# Substitutions in a nanobody against a Maribacter NlpE-like protein

The target is an NlpE-like protein from Maribacter: MKYFSLLLTFFFALSCNDPKKKINSTAFELSEIPEYLYGCSCLFSKTKEEFESEKYIYFDDFGDNCLISIDNKIVFLKPNGNHYSNAYFTAYIQNKIQIDEGYEHTSYNAELIIVDKKGNKQIYNVYGLCGC

Starting nanobody, numbered sequentially along the chain: QVQLQESGGGLVQAGGSLRLSCAASGSISSDDAMGWYRQAPGKQREFVAISYETFTGYAGSVKGRFTISRDNAKNTVYLQMNSLEPEDTAVYYCNVLKDFEQYWGQGTQVTVSA

Co-folded model of the target and the binder:
């Protein structure tokens, strides 16, 4: 009886600290969008290295269309006030910090904000270019 | 409900061309995205091309070789595949994206021989 109670307590503590459980599972996961997008646009990646490898996670064409990918599904968003949205997601860029300015292109560090229809919010530090 | 019918797959020698077609029926409009994915043996399904309004996008692996086009009157999307290589061998799936839901065809086999 006493040793049984000790084992249950130890088992209960191990179950509460299982390292394989994801305590902070995300409601959705940002994924890569198509590599080739034409026209004047902003393109962002999670890092400068991924941007240089043409691995993008965000596109907009200056206020008409926005493209992201969530859980390996392409998501098209339209202007809605100062953001882009559809029935399932809202996305926007904020806190852009200019890094470099080239001919017809400007590079930035920024934050990408994505909110689902339940209000779950994710913030990504991103690097990208806007221009033609 | 969206129903998709692919056609145009087959066997072709490297350097050759094929044109895939996919006709969509059911509850679909010109504002819904249509596109192509492919799955090679032992690999995960991967994005190939998409058409949404005036926007088109391609995977880097098909850049400059494949062209997507769309006939909205027929709700049909096409994939012109030029300069085919053995690594393009896969089952090609038509895809419609409507309201964050994806609809898939049965797929069409493309085999590129050396």
């Amino acid at each position: 009886m006493k040793y049984f109670s000790l084992l249950l307590t130890f088992f209960f503590a191990l179950s509460c600290n299982d390292p394989k459980k994801k305590i902070n599972s995300t409601a959705f996961e940002l994924s890569e969008i198509p590599e080739y997008l034409y026209g004047c646009s902003c393109l962002f990646s999670k890092t400068k290295e991924e941007f240089e490898s043409e691995k993008y996670i965000y596109f907009d064409d200056f206020g008409d269309n926005c493209l992201i990918s969530i859980d390996n599904k392409i998501v098209f968003l339209k202007p809605n006030g100062n953001h882009y949205s559809n029935a399932y997601f809202t996305a926007y860029i904020q806190n852009k910090i200019q890094i470099d300015e080239g001919y017809e292109h400007t590079s930035y560090n920024a934050e990408l904000i994505i909110v689902d229809k339940k209000g779950n919010k994710q913030i990504y530090n991103v690097y990208g270019l806007c221009g033609c | 409900q969206v129903q998709l019918q692919e056609s145009g797959g087959g066997l072709v020698q490297a350097g050759g061309s094929l044109r895939l077609s996919c006709a969509a029926s059911g509850s679909i409009s010109s504002d819904d995205a249509m596109g192509w994915y492919r799955q090679a043996p032992g690999k995960q399904r991967e994005f190939v091309a998409i058409s949404y309004e005036t926007f088109t996008g391609y995977a880097g692996s098909v850049k400059g070789r494949f062209t997507i086009s769309r006939d909205n009157a027929k709700n049909t999307v096409y994939l012109q595949m030029n300069s085919l290589e053995p690594e393009d061998t896969a089952v090609y799936y038509c895809n419609v994206l409507k309201d964050f839901e994806q609809y898939w065809g049965q797929g069409t086999q493309v085999t590129v021989s050396a």

All structures and binding effects here are computed predictions; none are measured.

## Phe55Tyr/Thr56Ser

In the binder's CDR2, Phe55 rests against target Leu37, Phe59, Leu67 and Phe76, while Thr56 grazes target Tyr36. If the binder carried Phe55Tyr/Thr56Ser, would its predicted binding get stronger?

Prediction: No, it would weaken greatly, and no reliable complex emerges. A hydroxyl may be costly to bury in this hydrophobic patch, though Ser56 could also contribute. The starting nanobody remains the parent sequence.

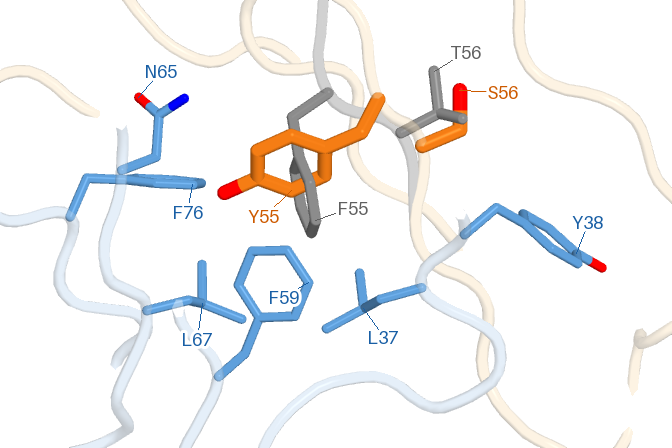
Phe55Tyr/Thr56Ser near target Leu37, Phe59, Leu67 and Phe76, with old side chains gray, new ones orange and target residues blue. In every panel, a dashed line is a polar contact in that particular model; the description keeps to bonds found in a majority of the models.

## Ala33Asn/Gln102Glu

Ala33 in CDR1 touches target Phe76, and Gln102 in CDR3 just reaches target Asn72 and Lys73. With Ala33Asn/Gln102Glu, is the binder expected to become less sticky?

Prediction: No, it becomes stickier, and this variant is now the parent sequence. Asn33 keeps the Phe76 contact and hydrogen-bonds to the backbone of target Ile74. Glu102 lies against target Lys73, as does binder Leu97, which leaves Ile74. The hydrogen bond and the opposite charges may both help.

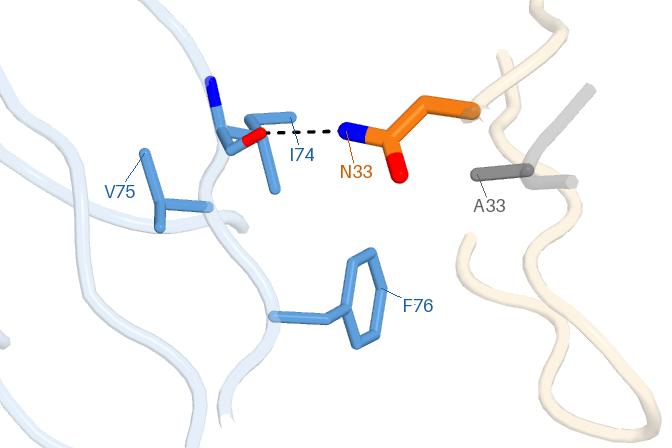
Ala33Asn beside target Ile74, Val75 and Phe76.

## Ile50Leu/Asp99Leu

Ile50 in CDR2 sits on target Ile74 and Phe76. Asp99 in CDR3 leans on target Tyr88 and hydrogen-bonds to it through its own backbone. Is Ile50Leu/Asp99Leu worth pursuing for predicted binding?

Prediction: No, it binds worse and is dropped. Both leucines preserve those contacts, but binder Asn33 loses target Phe76. Different branching at 50 may disturb nearby packing, or position 99 may prefer a polar group.

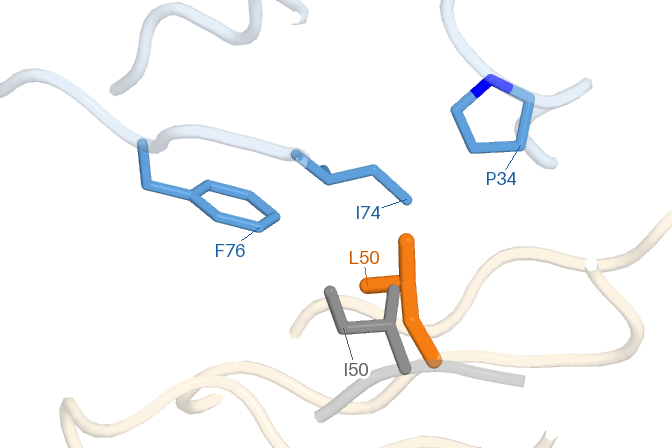
Ile50Leu with target Pro34, Ile74 and Phe76.

## Asn33Tyr/Phe55Met

Binder Asn33 bonds to the target's Ile74 backbone and touches Phe76, while binder Phe55 now meets target Leu37 and Phe76. Would Asn33Tyr/Phe55Met strengthen modelled binding?

Prediction: No, it would weaken sharply, so the parent sequence stays. The binder cannot be placed with confidence. Tyrosine may be too large for a site that accommodates alanine and asparagine, and methionine gives up an aromatic ring.

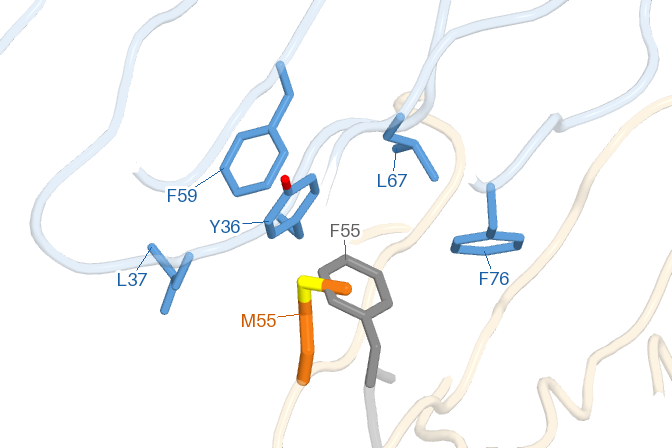
Phe55Met among target Leu37, Phe59, Leu67 and Phe76.

## Tyr52Leu/Ala59Val

In CDR2, Tyr52 lies against target Phe76 and Ala59 brushes target Tyr36. Does Tyr52Leu/Ala59Val make the modelled binder less sticky?

Prediction: Yes, less sticky, and it is set aside. Leu52 still reaches Phe76, and Val59 grazes target Glu35. Binder Lys63 gains a hydrogen bond to the target's Leu37 backbone, but binder Asn33 loses Phe76 and binder Asp99 loses its bond to target Tyr88. A flat ring at 52 may support the surrounding interface better.

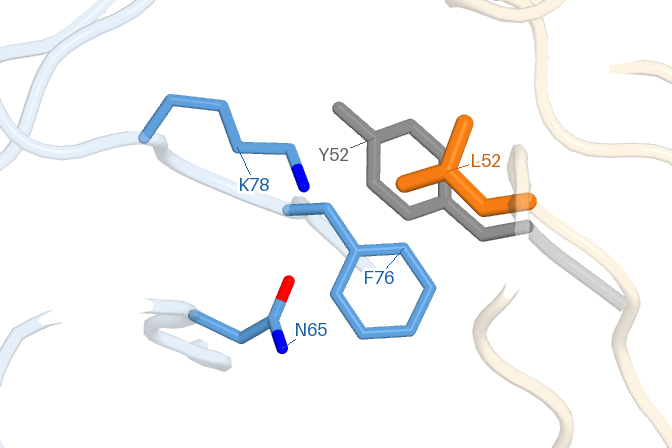
Tyr52Leu near target Asn65, Phe76 and Lys78.

## Asp99Tyr/Phe100Ile

In CDR3, Asp99 engages target Tyr88, and Phe100 nestles among target Ile70, Lys73, Val75, Tyr88 and Phe89. Is Asp99Tyr/Phe100Ile a promising variant for computed binding?

Prediction: No, it binds far worse and is discarded. With no trustworthy bound arrangement, new contacts are unknown. Isoleucine probably cannot fill the ring's space, and a bulky tyrosine next door may add to the cost.

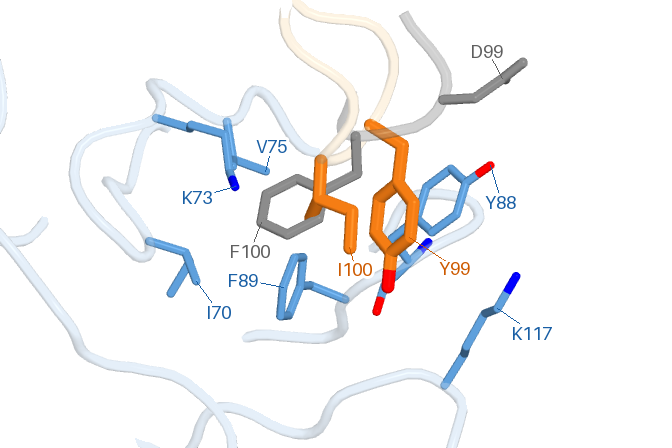
Asp99Tyr/Phe100Ile laid onto the earlier design's pose, with target Ile70, Val75, Tyr88 and Phe89.

## Tyr52Phe/Ala59Gly

Binder Tyr52 contacts target Phe76, whereas binder Ala59 only skims target Tyr36. If the binder carried Tyr52Phe/Ala59Gly, would predicted binding get stronger?

Prediction: No, it would stay about the same, and the parent sequence is kept. Phe52 touches target Phe76 and Lys78, Gly59 makes no lasting contact, and binder Asp99 loses its backbone bond to target Tyr88. The hydroxyl at 52 appears dispensable when the ring remains.

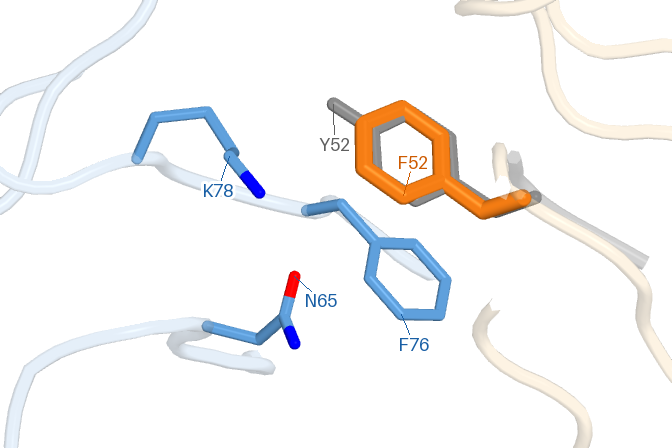
Tyr52Phe beside target Asn65, Phe76 and Lys78.

## Tyr52Leu/Phe100Gln

Binder Tyr52 meets target Phe76, and binder Phe100 occupies the largely hydrophobic patch around target Val75 and Phe89. Is Tyr52Leu/Phe100Gln expected to be less sticky?

Prediction: Yes, much less sticky, so it is not kept. Leu52 holds on to Phe76, but Gln100 retains only target Tyr88. The drop exceeds that of the earlier Leu52 variant, suggesting that a polar amide replaces the ring at 100 poorly.

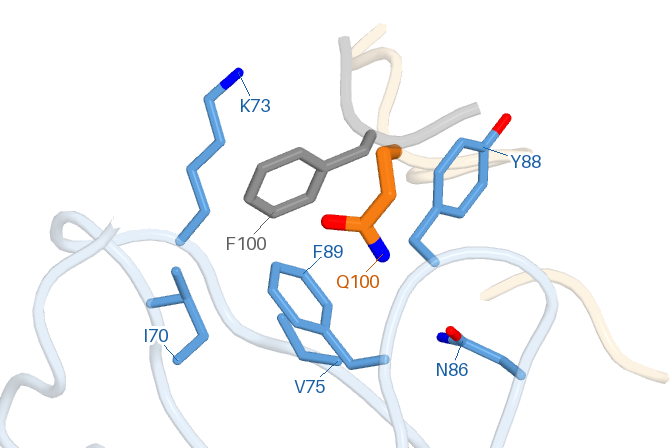
Phe100Gln with target Ile70, Lys73, Val75, Tyr88 and Phe89.

## Ile50Leu/Glu53Thr

In CDR2, Ile50 covers target Ile74 and Phe76, and Glu53 forms a salt bridge with target Lys78. Is Ile50Leu/Glu53Thr worth pursuing for modelled binding?

Prediction: No, it binds worse, and the parent sequence stands. Leu50 keeps both contacts and adds target Pro34, but the short, neutral Thr53 has no stable partner. The missing salt bridge is a plausible cause, although both variants containing Leu50 fare worse.

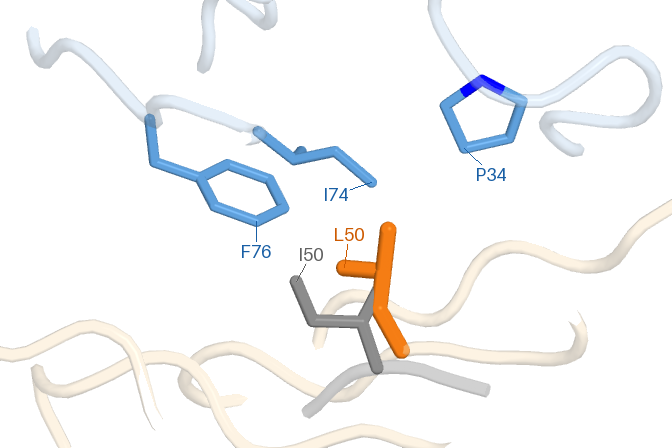
Ile50Leu against target Pro34, Ile74 and Phe76.

## Tyr52Trp/Gly57Met

In CDR2, Tyr52 rests on target Phe76, while Gly57 has no consistent target contact. Would Tyr52Trp/Gly57Met make computed binding stronger?

Prediction: Yes, it would get stronger, and this variant becomes the parent sequence. Trp52 spans target Phe76 and Lys78, and Met57 reaches target Pro34, Tyr36 and Leu67. Binder Asp99 still hydrogen-bonds to target Tyr88, though no longer through its backbone. Methionine plausibly helps by covering hydrophobic surface that glycine cannot reach, but the larger ring at 52 may share the credit.

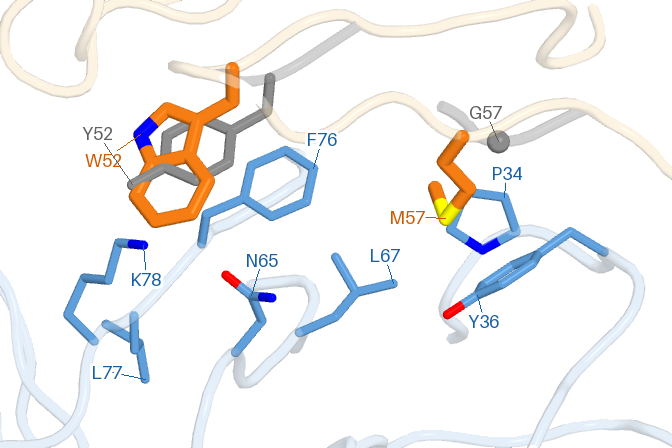
Tyr52Trp/Gly57Met with target Pro34, Tyr36, Leu67, Phe76 and Lys78.

## Ser29Thr/Tyr58Met

Ser29 in CDR1 has no regular target partner, and Tyr58 in CDR2 now only brushes target Glu35. With Ser29Thr/Tyr58Met, does predicted stickiness fall?

Prediction: No, the binder is about equally sticky, and the parent sequence stays. Thr29 remains unengaged, and Met58 skims target Glu35 and Tyr36. Both positions seem peripheral.

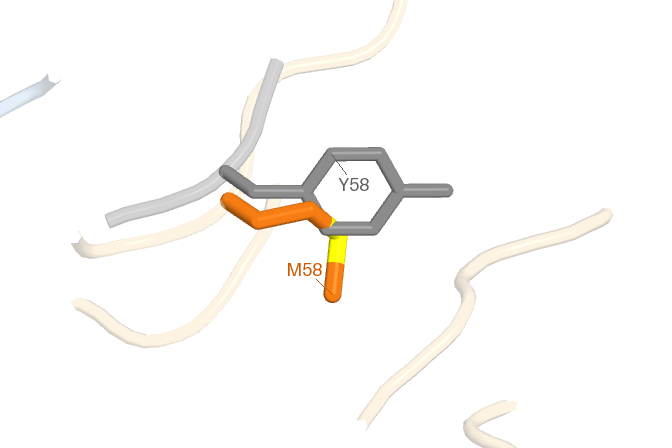
Tyr58Met, with no target residue close enough to draw.

## Ser29Thr/Glu101Gln

Neither Ser29 in CDR1 nor Glu101 in CDR3 touches the target consistently. Does Ser29Thr/Glu101Gln merit pursuit?

Prediction: Not for binding, which is essentially unchanged, so it is not carried forward. Neither new residue engages the target, and the charge at 101 appears to matter little.

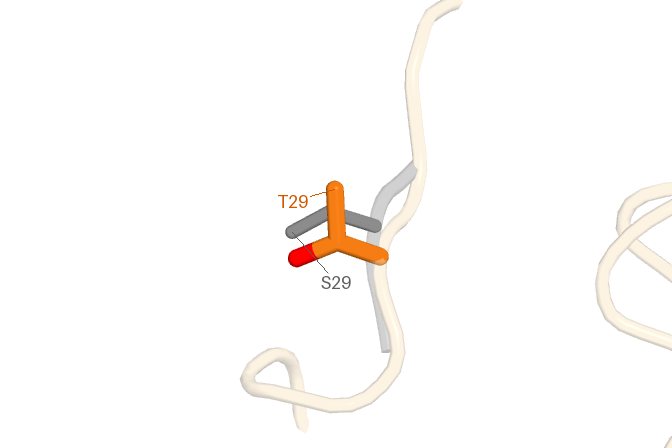
Ser29Thr, with no target residue near enough to show.

## Asn33Gly/Glu53Thr

Binder Asn33 contacts target Phe76 and the Ile74 backbone, while binder Glu53 pairs with target Lys78. If the binder carried Asn33Gly/Glu53Thr, would modelled binding strengthen?

Prediction: No, it would weaken instead, and the variant is dropped. Gly33 loses both contacts, and Thr53 merely grazes target Asn65 and Lys78. Binder Trp52 and Phe55 gain target Asn65 and Phe59 respectively, binder Leu97 shifts from Lys73 to Ile74, and binder Asp99 loses its Tyr88 hydrogen bond. The added packing apparently cannot repay the lost polar interactions.

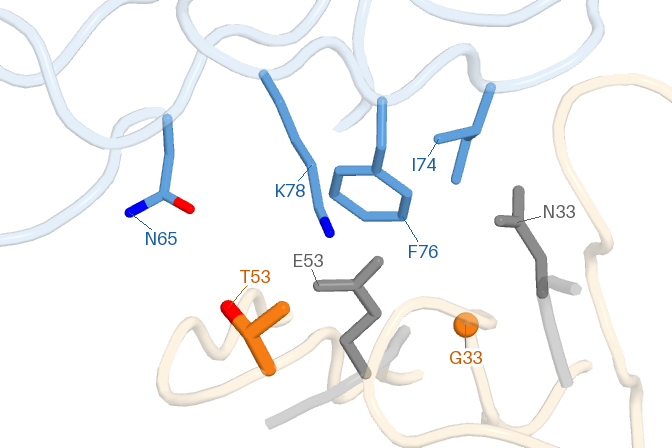
Asn33Gly/Glu53Thr near target Asn65, Ile74, Phe76 and Lys78.

## Trp52Tyr/Glu102Phe

Binder Trp52 lies across target Phe76 and Lys78, and binder Glu102 adjoins target Lys73. Is Trp52Tyr/Glu102Phe predicted to make the binder less sticky?

Prediction: Yes, far less sticky, and the parent sequence is retained. No dependable complex is found. Because earlier designs tolerate Tyr52, suspicion falls on replacing a carboxylate beside lysine with a bulky nonpolar ring, though that substitution is not tested alone.

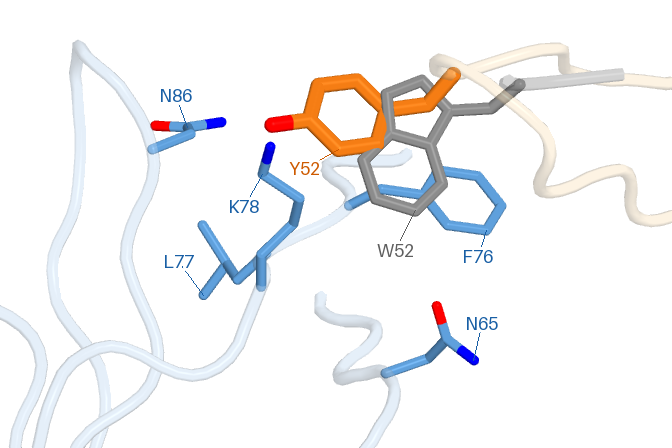
Trp52Tyr beside target Asn65, Phe76 and Lys78.

## Tyr58Trp/Phe100Ile

Binder Tyr58 lightly touches target Glu35. Binder Phe100 contacts target Ile70, Lys73, Val75, Tyr88 and Phe89, and its backbone hydrogen-bonds to Lys73. Is Tyr58Trp/Phe100Ile worth pursuing for predicted binding?

Prediction: No, it binds worse and is not adopted. Trp58 skims target Glu35 and Tyr36, and binder Met57 adds target Phe76. Ile100 keeps the backbone bond but packs only against Tyr88. As with glutamine, lost coverage is the likely cause, suggesting that hydrophobicity alone is insufficient here.

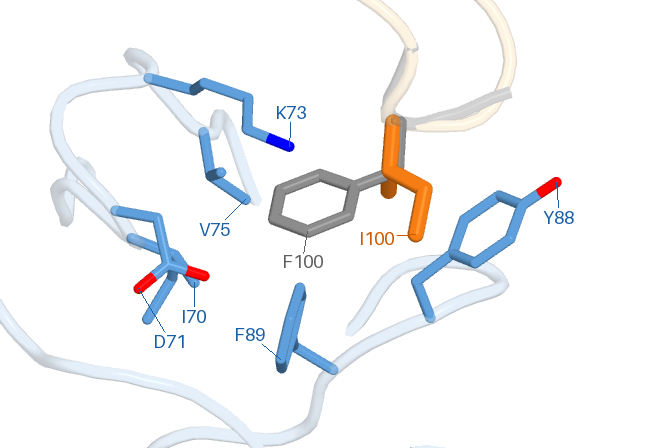
Phe100Ile among target Ile70, Lys73, Val75, Tyr88 and Phe89.

## What the target wants from a binder

The best design carries Ala33Asn/Tyr52Trp/Gly57Met/Gln102Glu. It is predicted to bind far better than the starting nanobody, with moderate confidence in the modelled interface.

Final sequence: QVQLQESGGGLVQAGGSLRLSCAASGSISSDDNMGWYRQAPGKQREFVAISWETFTMYAGSVKGRFTISRDNAKNTVYLQMNSLEPEDTAVYYCNVLKDFEEYWGQGTQVTVSA

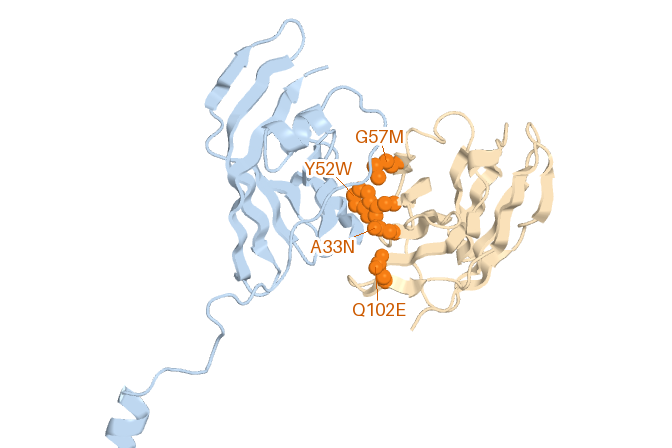
The final complex, with the target pale blue, the binder pale orange and side chains that differ from the start as orange spheres.

The predictions favor hydrophobic coverage of the target's strand residues Ile74 and Phe76, supplied by binder Phe47, Ile50, Phe55 and an aromatic ring at 52. Binder Met57 extends this toward target Pro34, Tyr36 and Leu67, while binder Phe100 fills the patch around target Val75, Tyr88 and Phe89.

They also favor matched polar partners: binder Asn33 for the target's Ile74 backbone, Asp99 for target Tyr88, and Glu53 and Glu102 for target Lys78 and Lys73. Binder positions 29, 58 and 101 appear more permissive.

Since substitutions come in pairs, individual preferences remain inferences. With that caveat, the predictions argue against removing the rings at binder positions 52 and 100, replacing Phe55, putting leucine at 50, putting glycine or tyrosine at 33, and giving up the acidic side chains at 53, 99 and 102.